# Substitutions in a nanobody against a TPR repeat-containing protein

Target, a TPR repeat-containing protein from Geobacteraceae, possibly a single domain: MNRSEIQQRKGTAGKVGESDAEELYRQGTEALQARNFALAFRLLRGALDRKRSPEHLSQFALALAHYTGNDRAGVALCQEAIRSEPRNPNHFLRLGTIYLVAGRKKEAVRIFNLGLRVGRHAGITRILQALGQRDKPVLPFLARTNPLNKYLGKMRNNFFKKDR

Starting nanobody: QVQLVESGGGLVQAGGSLRLSCGASGTDISNYLMGWYRQASGKQRELVASINPDGDPFYADSVKGRFTISRDNAKNTVYLQMNSLKPEDTAVYYCKARRYGGAGALHYWGQGTQVTVSS

Structure prediction before any mutation:
Amino acid sequence: MNRSEIQQRKGTAGKVGESDAEELYRQGTEALQARNFALAFRLLRGALDRKRSPEHLSQFALALAHYTGNDRAGVALCQEAIRSEPRNPNHFLRLGTIYLVAGRKKEAVRIFNLGLRVGRHAGITRILQALGQRDKPVLPFLARTNPLNKYLGKMRNNFFKKDR
Amino acid sequence: QVQLVESGGGLVQAGGSLRLSCGASGTDISNYLMGWYRQASGKQRELVASINPDGDPFYADSVKGRFTISRDNAKNTVYLQMNSLKPEDTAVYYCKARRYGGAGALHYWGQGTQVTVSS
Repeated sequence: MNRSEIQQRKGTAGKVGESDAEELYRQGTEALQARNFALAFRLLRGALDRKRSPEHLSQFALALAHYTGNDRAGVALCQEAIRSEPRNPNHFLRLGTIYLVAGRKKEAVRIFNLGLRVGRHAGITRILQALGQRDKPVLPFLARTNPLNKYLGKMRNNFFKKDR
Repeated sequence: QVQLVESGGGLVQAGGSLRLSCGASGTDISNYLMGWYRQASGKQRELVASINPDGDPFYADSVKGRFTISRDNAKNTVYLQMNSLKPEDTAVYYCKARRYGGAGALHYWGQGTQVTVSS
């Protein structure tokens, strides 16, 4: 590697390093969508190594669960992302999906519903519809009873206790 | 009908070795993520090692360097070579197969084989 190539890499490395993290994240997300889990794992690990943001962490957690079968580690990493960004529904999409991959549909549905309470999310809505969970208009008496508050505290503490 | 049958468990002294086998029937495992899990008395079932269809392994930190997972797709079998065994490795070991189909993943478990490591 000549001096020109070395200087070119050094001159762009700092700013390109952050741009590289976002590009790796985008490519890893595409690999997940294509079900190329080996590639997604490598790309998302690379993104996480360069920028340990909650968005990168929970997406990596999903790839980890798919690629290795280590669903417990995937859940723990998504929970860390949720602790950092409790009102970001993307983390709930990814956590719920890890539960689906693990064969834990009831836990997944509970997590998806929690995600919709913290924010609107078309992806969560589509998954709930595909699972036969209806996104019907909320009846006034359901809104007034507010049963979701009861479930939020219990679901977070019980995720690892429930067995399929 | 998919079935997974583990074998090779038993009683072994600390420092010893065992080789677990998981024979599959009713499906071709070549497209499955195969894994070994273990559950010690009173604890949660945990992943020990997995191997994807491409042959890439993953190991839990507690077993890295001591355990080796491998697959033989021609024999429809997955192996776990366990070396330098410790009393902490005492558990029921389960084989798991995971494949994606339909809207989610398909999961199959074996019935488990006991591994007991004495001091």

The site spans several target helices and the loops between them. The binder's CDR2 and nearby framework meet the target stretch from Tyr67 to Asn70, while CDR3 reaches target Phe37, Asp71 and the turn from Val101 to Gly103. Numbering is sequential along each chain, with no antibody scheme.

Every structure and every verdict on binding is computed, not measured. Each mutant is made from the incumbent, the best design so far, and compared with it. All substitutions are in the binder.

## Phenylalanine 58 to alanine, tyrosine 100 to glycine

Do these substitutions strengthen binding to the target?

Prediction: No, binding gets much weaker. In CDR2, Ala58 still touches target Thr68 but loses Asn70. In CDR3, Tyr100 rests on target Phe37, whereas glycine only grazes Arg35. The binder shifts, and fresh contacts elsewhere apparently cannot replace two aromatic rings.

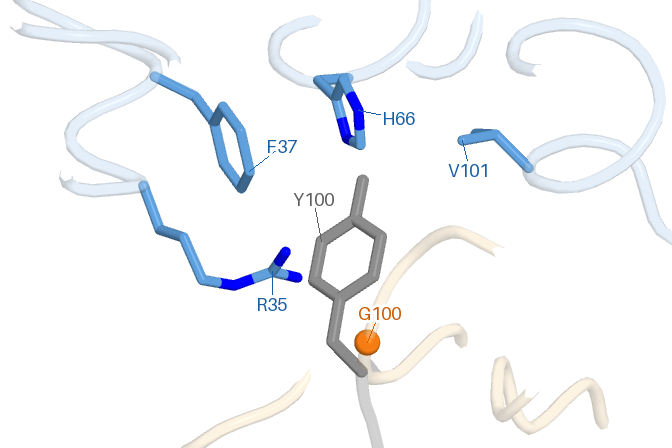
Tyrosine 100 to glycine near target Arg35 and Phe37, with the old side chain gray, the new orange and target residues blue. Throughout, dashed lines are the polar contacts of just the one model drawn; the text follows the consensus of the predictions, so the two can differ.

## Aspartate 56 to serine, phenylalanine 58 to leucine

Will this pair let the binder engage the target more strongly?

Prediction: No, far less strongly. Asp56 in CDR2 lies against target Tyr67 and hydrogen-bonds to it, while the shorter serine makes no lasting contact. Leu58 keeps target Thr68 but not Asn70, and the binder shifts. Either substitution could be responsible.

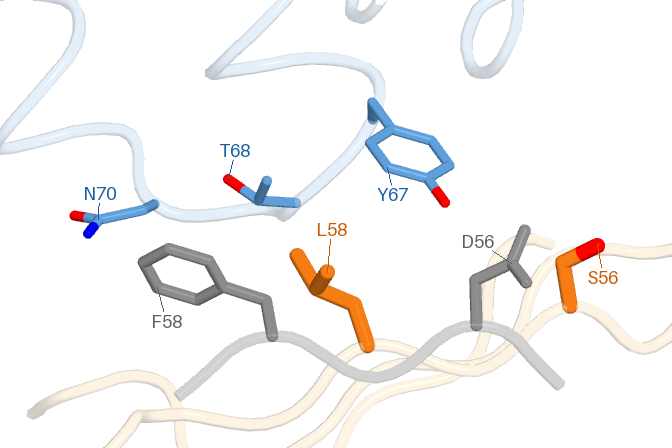
Aspartate 56 to serine and phenylalanine 58 to leucine, with target Tyr67, Thr68 and Asn70.

## Arginine 98 to glycine, tyrosine 100 to alanine

Good idea or bad idea for binding?

Prediction: Bad idea; binding drops sharply. Arg98 in CDR3 forms a salt bridge with target Asp71, hydrogen-bonds to the backbone of Ala65 and Val101, and leans on Val101. Glycine offers no side chain for this, and Ala100 has no ring for target Phe37. The mutant cannot be placed reliably on the target.

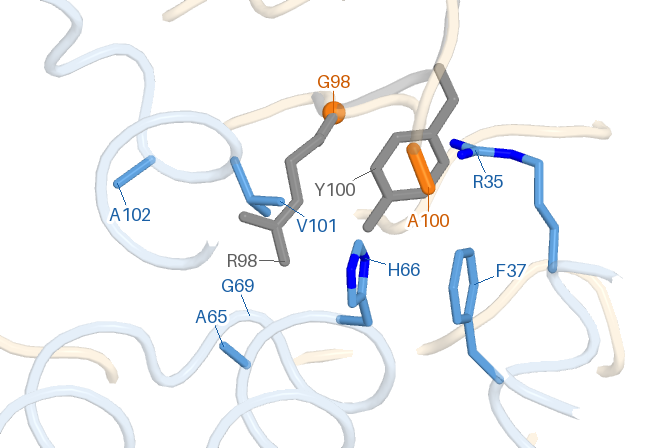
Arginine 98 to glycine and tyrosine 100 to alanine, with target Phe37, Ala65 and Val101.

## Serine 50 to leucine, phenylalanine 58 to glutamate

Is binding increased, decreased or unchanged?

Prediction: Decreased. Ser50 in CDR2 hydrogen-bonds to the backbone of target Thr68; leucine instead presses against Gly69 and Asn70. Glu58 gains a hydrogen bond to target Thr68 but loses Asn70. Trading a small hydroxyl for bulk beside the target's backbone may be costly, as may the added charge.

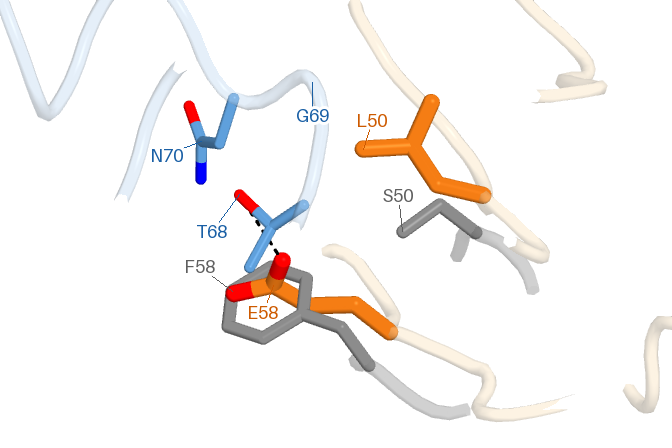
Serine 50 to leucine and phenylalanine 58 to glutamate, with target Thr68, Gly69 and Asn70.

## Arginine 98 to glutamine, alanine 105 to valine

Does this pair strengthen binding?

Prediction: No, binding gets much weaker, and no dependable bound arrangement emerges. Glutamine can donate hydrogen bonds, but is shorter than arginine and has no charge to pair with target Asp71. Valine may also crowd the spot where CDR3's Ala105 meets target Val101.

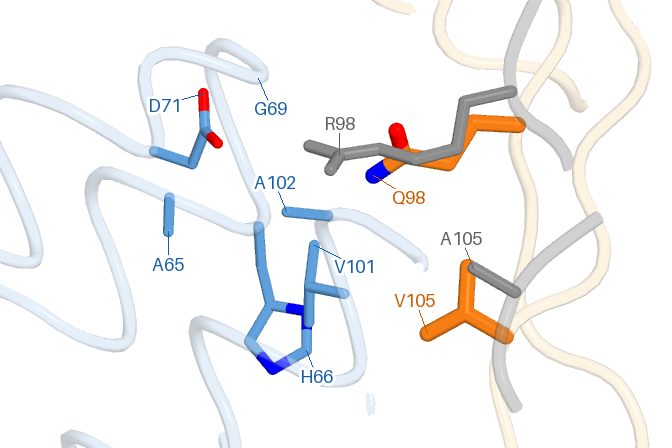
Arginine 98 to glutamine and alanine 105 to valine, with target Asp71 and Val101.

## Asparagine 52 to methionine, tyrosine 100 to serine

Will this mutant engage the target more strongly?

Prediction: No, less strongly. Met52 in CDR2 settles against target Tyr67, which asparagine only brushes, but Ser100 gives up target Phe37. The binder shifts, its Phe58 trading target Asn70 for Phe41. Lost nonpolar contact at position 100 plausibly outweighs the gains.

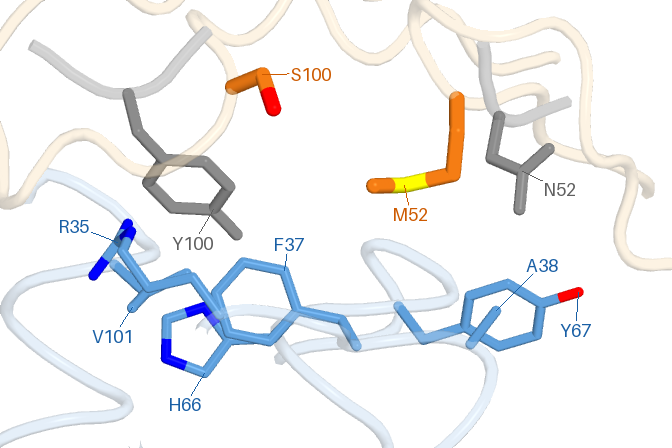
Tyrosine 100 to serine and asparagine 52 to methionine, with target Phe37 and Tyr67.

## Asparagine 52 to lysine, arginine 98 to leucine

Is this pair a good idea for binding?

Prediction: Bad idea; binding falls steeply, leaving the binder's placement uncertain. Leucine could supply nonpolar contact with target Val101, but none of arginine's polar bonds. A positive charge at position 52, on the fringe by target Tyr67, evidently does not compensate.

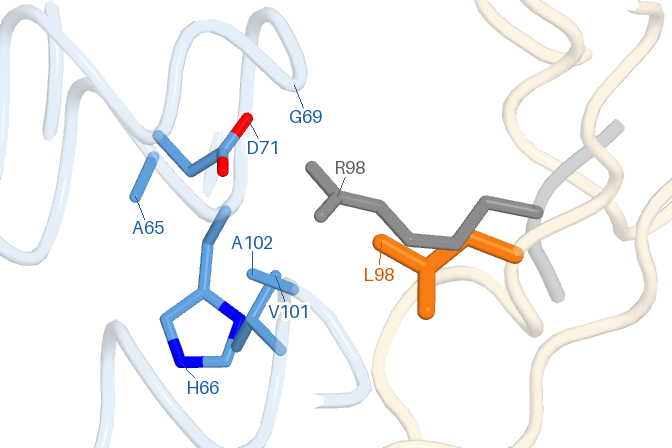
Arginine 98 to leucine, with target Ala65, Asp71 and Val101.

## Asparagine 52 to tyrosine, aspartate 56 to tyrosine

How should the effect on binding be classified?

Prediction: Greatly decreased. Both original side chains are compact and lie near target Tyr67, with Asp56 hydrogen-bonded to it. Two large rings may overcrowd this corner, but the mutant has no trustworthy bound structure to confirm that.

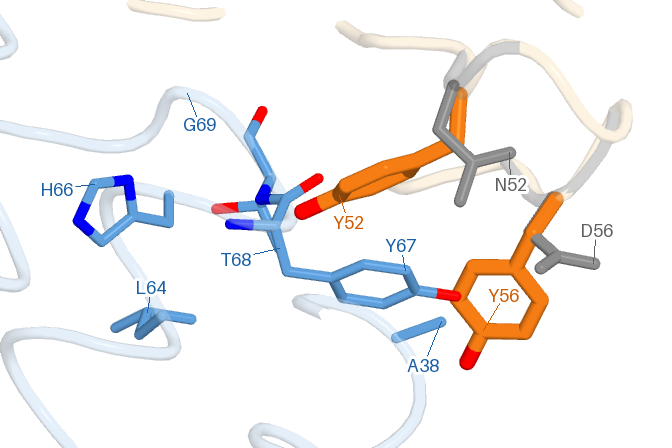
Tyrosine replacing asparagine 52 and aspartate 56, with target Tyr67 and Thr68.

## Phenylalanine 58 to histidine, alanine 103 to isoleucine

Do these substitutions strengthen the binder's hold?

Prediction: Yes, they strengthen binding. Ala103 in CDR3 has no stable contact, whereas isoleucine reaches target Leu100, a natural hydrophobic partner. His58 keeps a ring on target Thr68 while losing Asn70, and binder His107 adds a hydrogen bond to the backbone of target Ala102. The new nonpolar contact is a plausible cause, though neither substitution is tested alone. This mutant becomes the incumbent.

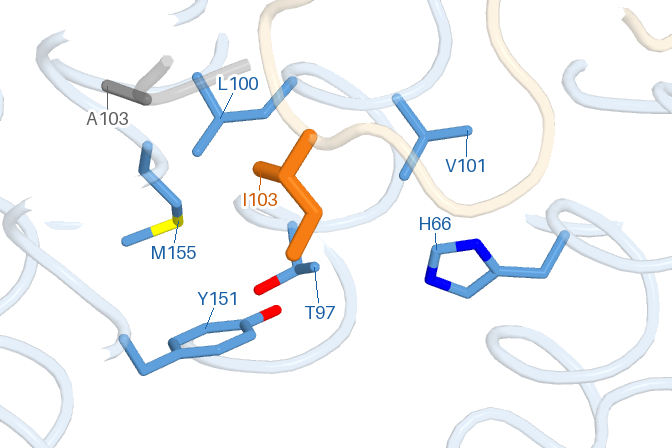
Alanine 103 to isoleucine, with target Leu100 and Val101.

## Glycine 55 to serine, histidine 107 to asparagine

Will this pair let the binder grip more strongly?

Prediction: Yes, more strongly. Like histidine, Asn107 in CDR3 hydrogen-bonds to the backbone of target Val101 and Ala102 and rests on Ala102. Position 55 in CDR2 stays off the target, so these contacts do not explain the gain. Better seating might: binder Leu33, Gln44 and Ser50 now press on target Tyr67, Arg72 and Thr68, respectively. Both substitutions carry forward.

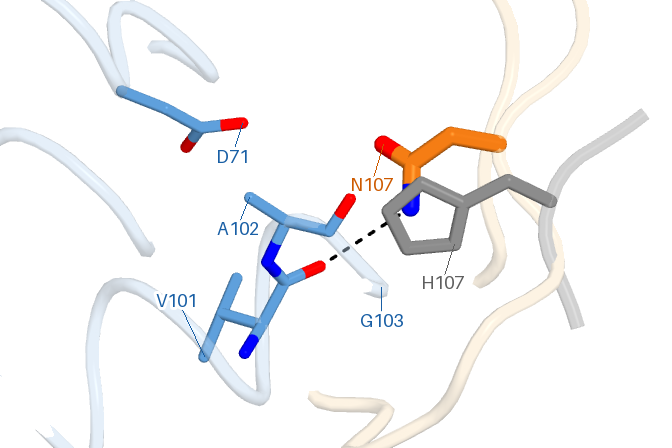
Histidine 107 to asparagine, with target Val101, Ala102 and Gly103.

## Aspartate 56 to asparagine, asparagine 107 to arginine

For binding, good idea or bad?

Prediction: Bad idea; binding drops a long way. In the incumbent, Asp56 forms a salt bridge with target Arg42 and a hydrogen bond with Tyr67; neutral asparagine loses both. Arg107 preserves the backbone bonds, but binder Lys96 lets go of target Gly69 and Asp71. Both substitutions make the binder more positive, which may suit this arginine-rich target poorly.

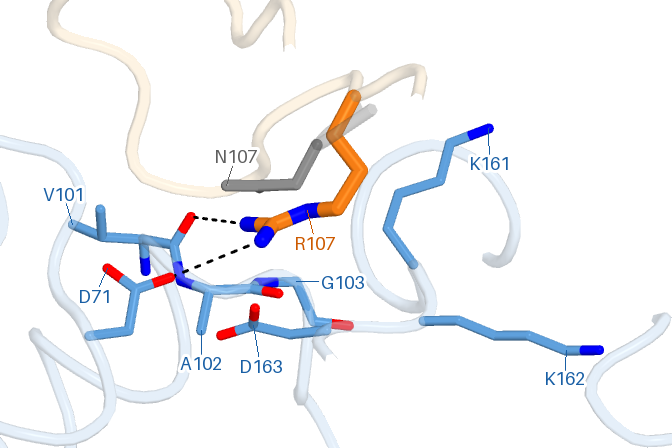
Asparagine 107 to arginine, with target Asp71, Val101 and Ala102.

## Glycine 102 to aspartate, asparagine 107 to leucine

Is this mutant's binding increased, decreased or unchanged?

Prediction: Decreased. Leu107 touches target Ala102 and Gly103, but its nonpolar side chain cannot reproduce asparagine's hydrogen bonds, a likely cost. Asp102 in CDR3 merely skims target Arg35, forming no salt bridge. The binder also loses some packing on target Tyr67 and Thr68.

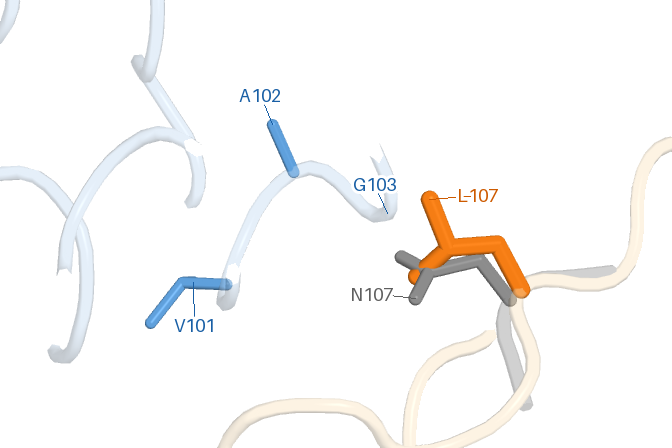
Asparagine 107 to leucine, with target Val101, Ala102 and Gly103.

## Arginine 98 to glycine, glycine 102 to valine

Does this combination strengthen binding?

Prediction: No, binding gets far weaker, with no credible docked position. Removing Arg98 again takes away its salt bridge to target Asp71 and its bonds to the target's backbone. Valine may also stiffen CDR3 where glycine passes lightly by target Arg35 and Val101.

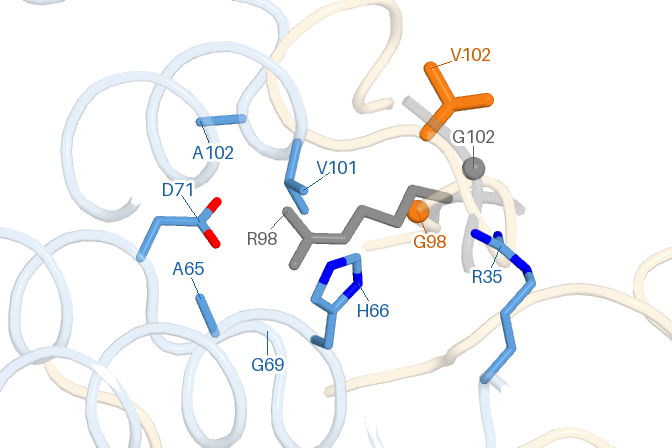
Arginine 98 to glycine and glycine 102 to valine, with target Arg35, Asp71 and Val101.

## Aspartate 28 to serine, tyrosine 100 to leucine

Will these substitutions let the binder engage more strongly?

Prediction: Yes, more strongly. Tyrosine packs only against target Phe37, while binder Leu100 nestles among Arg35, Phe37, His66 and Val101, suggesting that a branched side chain fits this hollow better. Binder Ile103 gains target Leu131, although Asp56 loses its salt bridge. Position 28 in CDR1 makes no steady contact either way, so leucine is the likelier contributor. This mutant is the new incumbent.

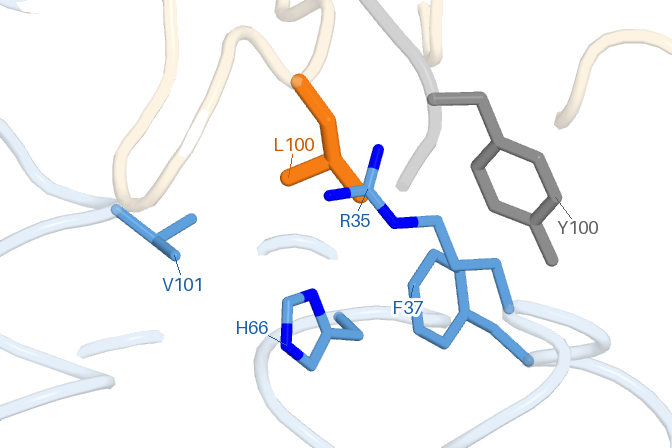
Tyrosine 100 to leucine, with target Arg35, Phe37, His66 and Val101.

## Serine 50 to histidine, alanine 105 to glutamate

Are these a good idea or a bad idea for binding?

Prediction: Bad idea; binding plunges, and the complex cannot be modelled with confidence. Histidine may be too bulky where Ser50 bonds to the backbone of target Thr68. Glutamate would put a charge where Ala105 meets nonpolar target Val101.

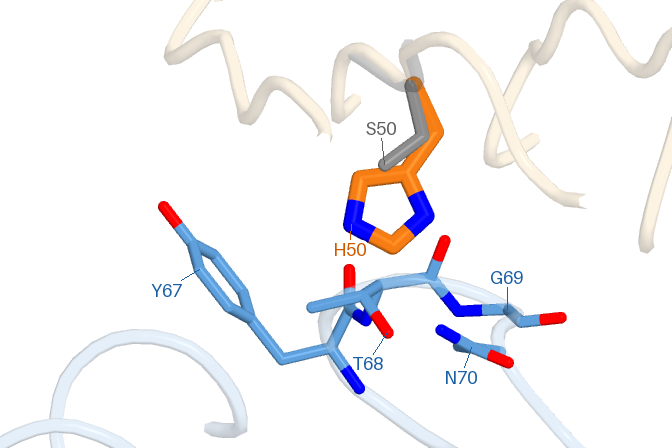
Serine 50 to histidine, with target Thr68, Gly69 and Asn70.

## Histidine 58 to tyrosine, glycine 104 to leucine

Which way does binding move: up, down or neither?

Prediction: Down. Tyr58 adds target Phe41 to its Thr68 contact, and Leu104 in CDR3 packs against target Leu100, Gly103 and Lys105, where glycine hardly makes contact. New hydrogen bonds also appear. However, the binder's own Leu100 loses target Arg35 and His66, so the added bulk may pull it from its hollow.

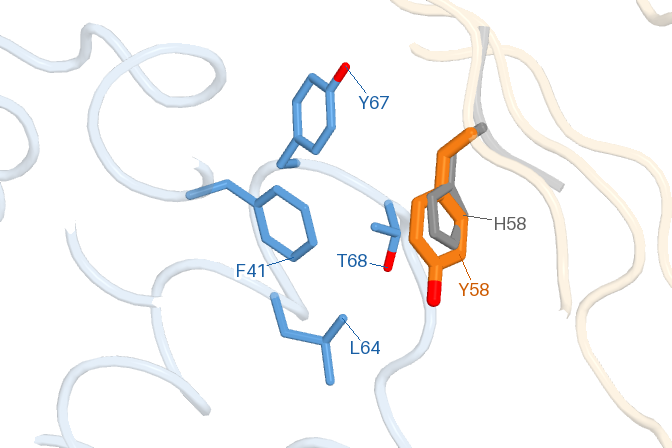
Histidine 58 to tyrosine, with target Phe41, Tyr67 and Thr68.

## Arginine 98 to serine, asparagine 107 to tyrosine

Do these substitutions tighten binding?

Prediction: No, binding gets much weaker, and the binder finds no convincing position. Serine is too short and uncharged to replace arginine between target Asp71 and Val101. Tyrosine may also be too large to preserve Asn107's bond to the backbone of target Val101.

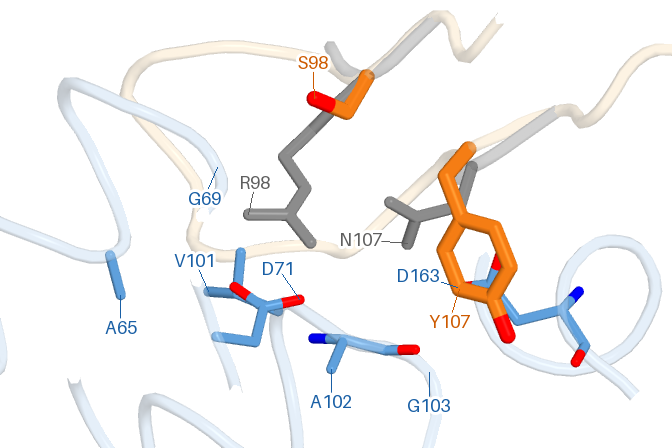
Arginine 98 to serine and asparagine 107 to tyrosine, with target Asp71 and Val101.

## Aspartate 56 to tyrosine, isoleucine 103 to glutamine

Will this mutant hold the target more strongly?

Prediction: No, less strongly. Ile103 lies on target Leu100, Ala130 and Leu131; glutamine loses Leu100 and brings a polar amide to a hydrophobic patch, probably a poor match. Position 56 only brushes target Tyr67 before and after, though binder Asn52 now packs against that residue.

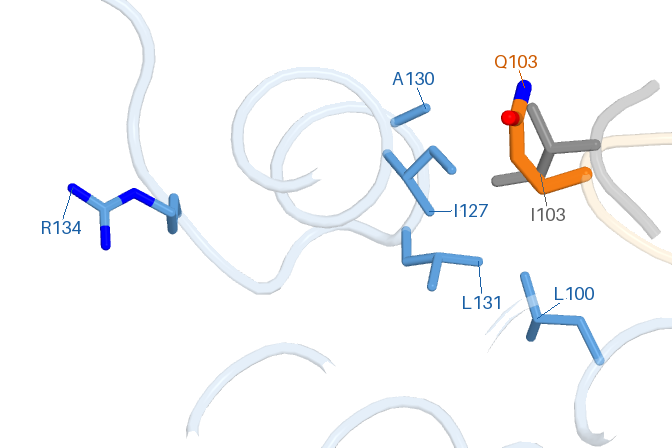
Isoleucine 103 to glutamine, with target Leu100, Ala130 and Leu131.

## What the target wants from a binder

The best design carries Ser28, Ser55, His58, Leu100, Ile103 and Asn107. It is predicted to bind far better than the starting nanobody, through a confidently modelled interface.

Final sequence: QVQLVESGGGLVQAGGSLRLSCGASGTSISNYLMGWYRQASGKQRELVASINPDSDPHYADSVKGRFTISRDNAKNTVYLQMNSLKPEDTAVYYCKARRLGGIGALNYWGQGTQVTVSS

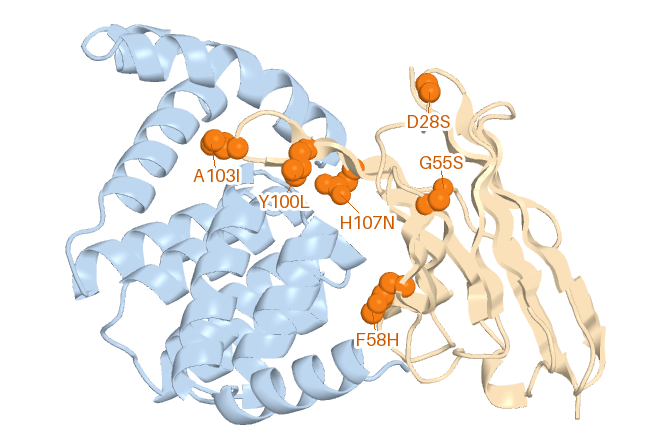
The final complex, with the target pale blue, the binder pale orange and the substituted side chains as orange spheres.

Because substitutions come in pairs, each position's role is inferred. The predictions favor arginine at binder position 98, joining Lys96 in salt bridges to target Asp71; every mutant lacking it fares far worse. They also favor branched hydrophobic side chains in CDR3: leucine at 100 for the hollow by target Phe37, and isoleucine at 103 for the patch of target Leu100, Ala130 and Leu131.

Around these, compact residues suit the models: Ser50 and Asn107 hydrogen-bonding to the target's backbone, Ala105 against target Val101, and His58 on target Thr68. Framework Tyr37, Gln44 and Leu47 complete the interface at target Thr68 to Asn70 and Arg72.

The predictions argue against tiny side chains at binder position 100, a polar one at 103, and extra bulk at 50, 104 or 105. Asp56 is best retained too, although its final contacts do not explain why. Added contacts seem to help only when the central ones stay seated.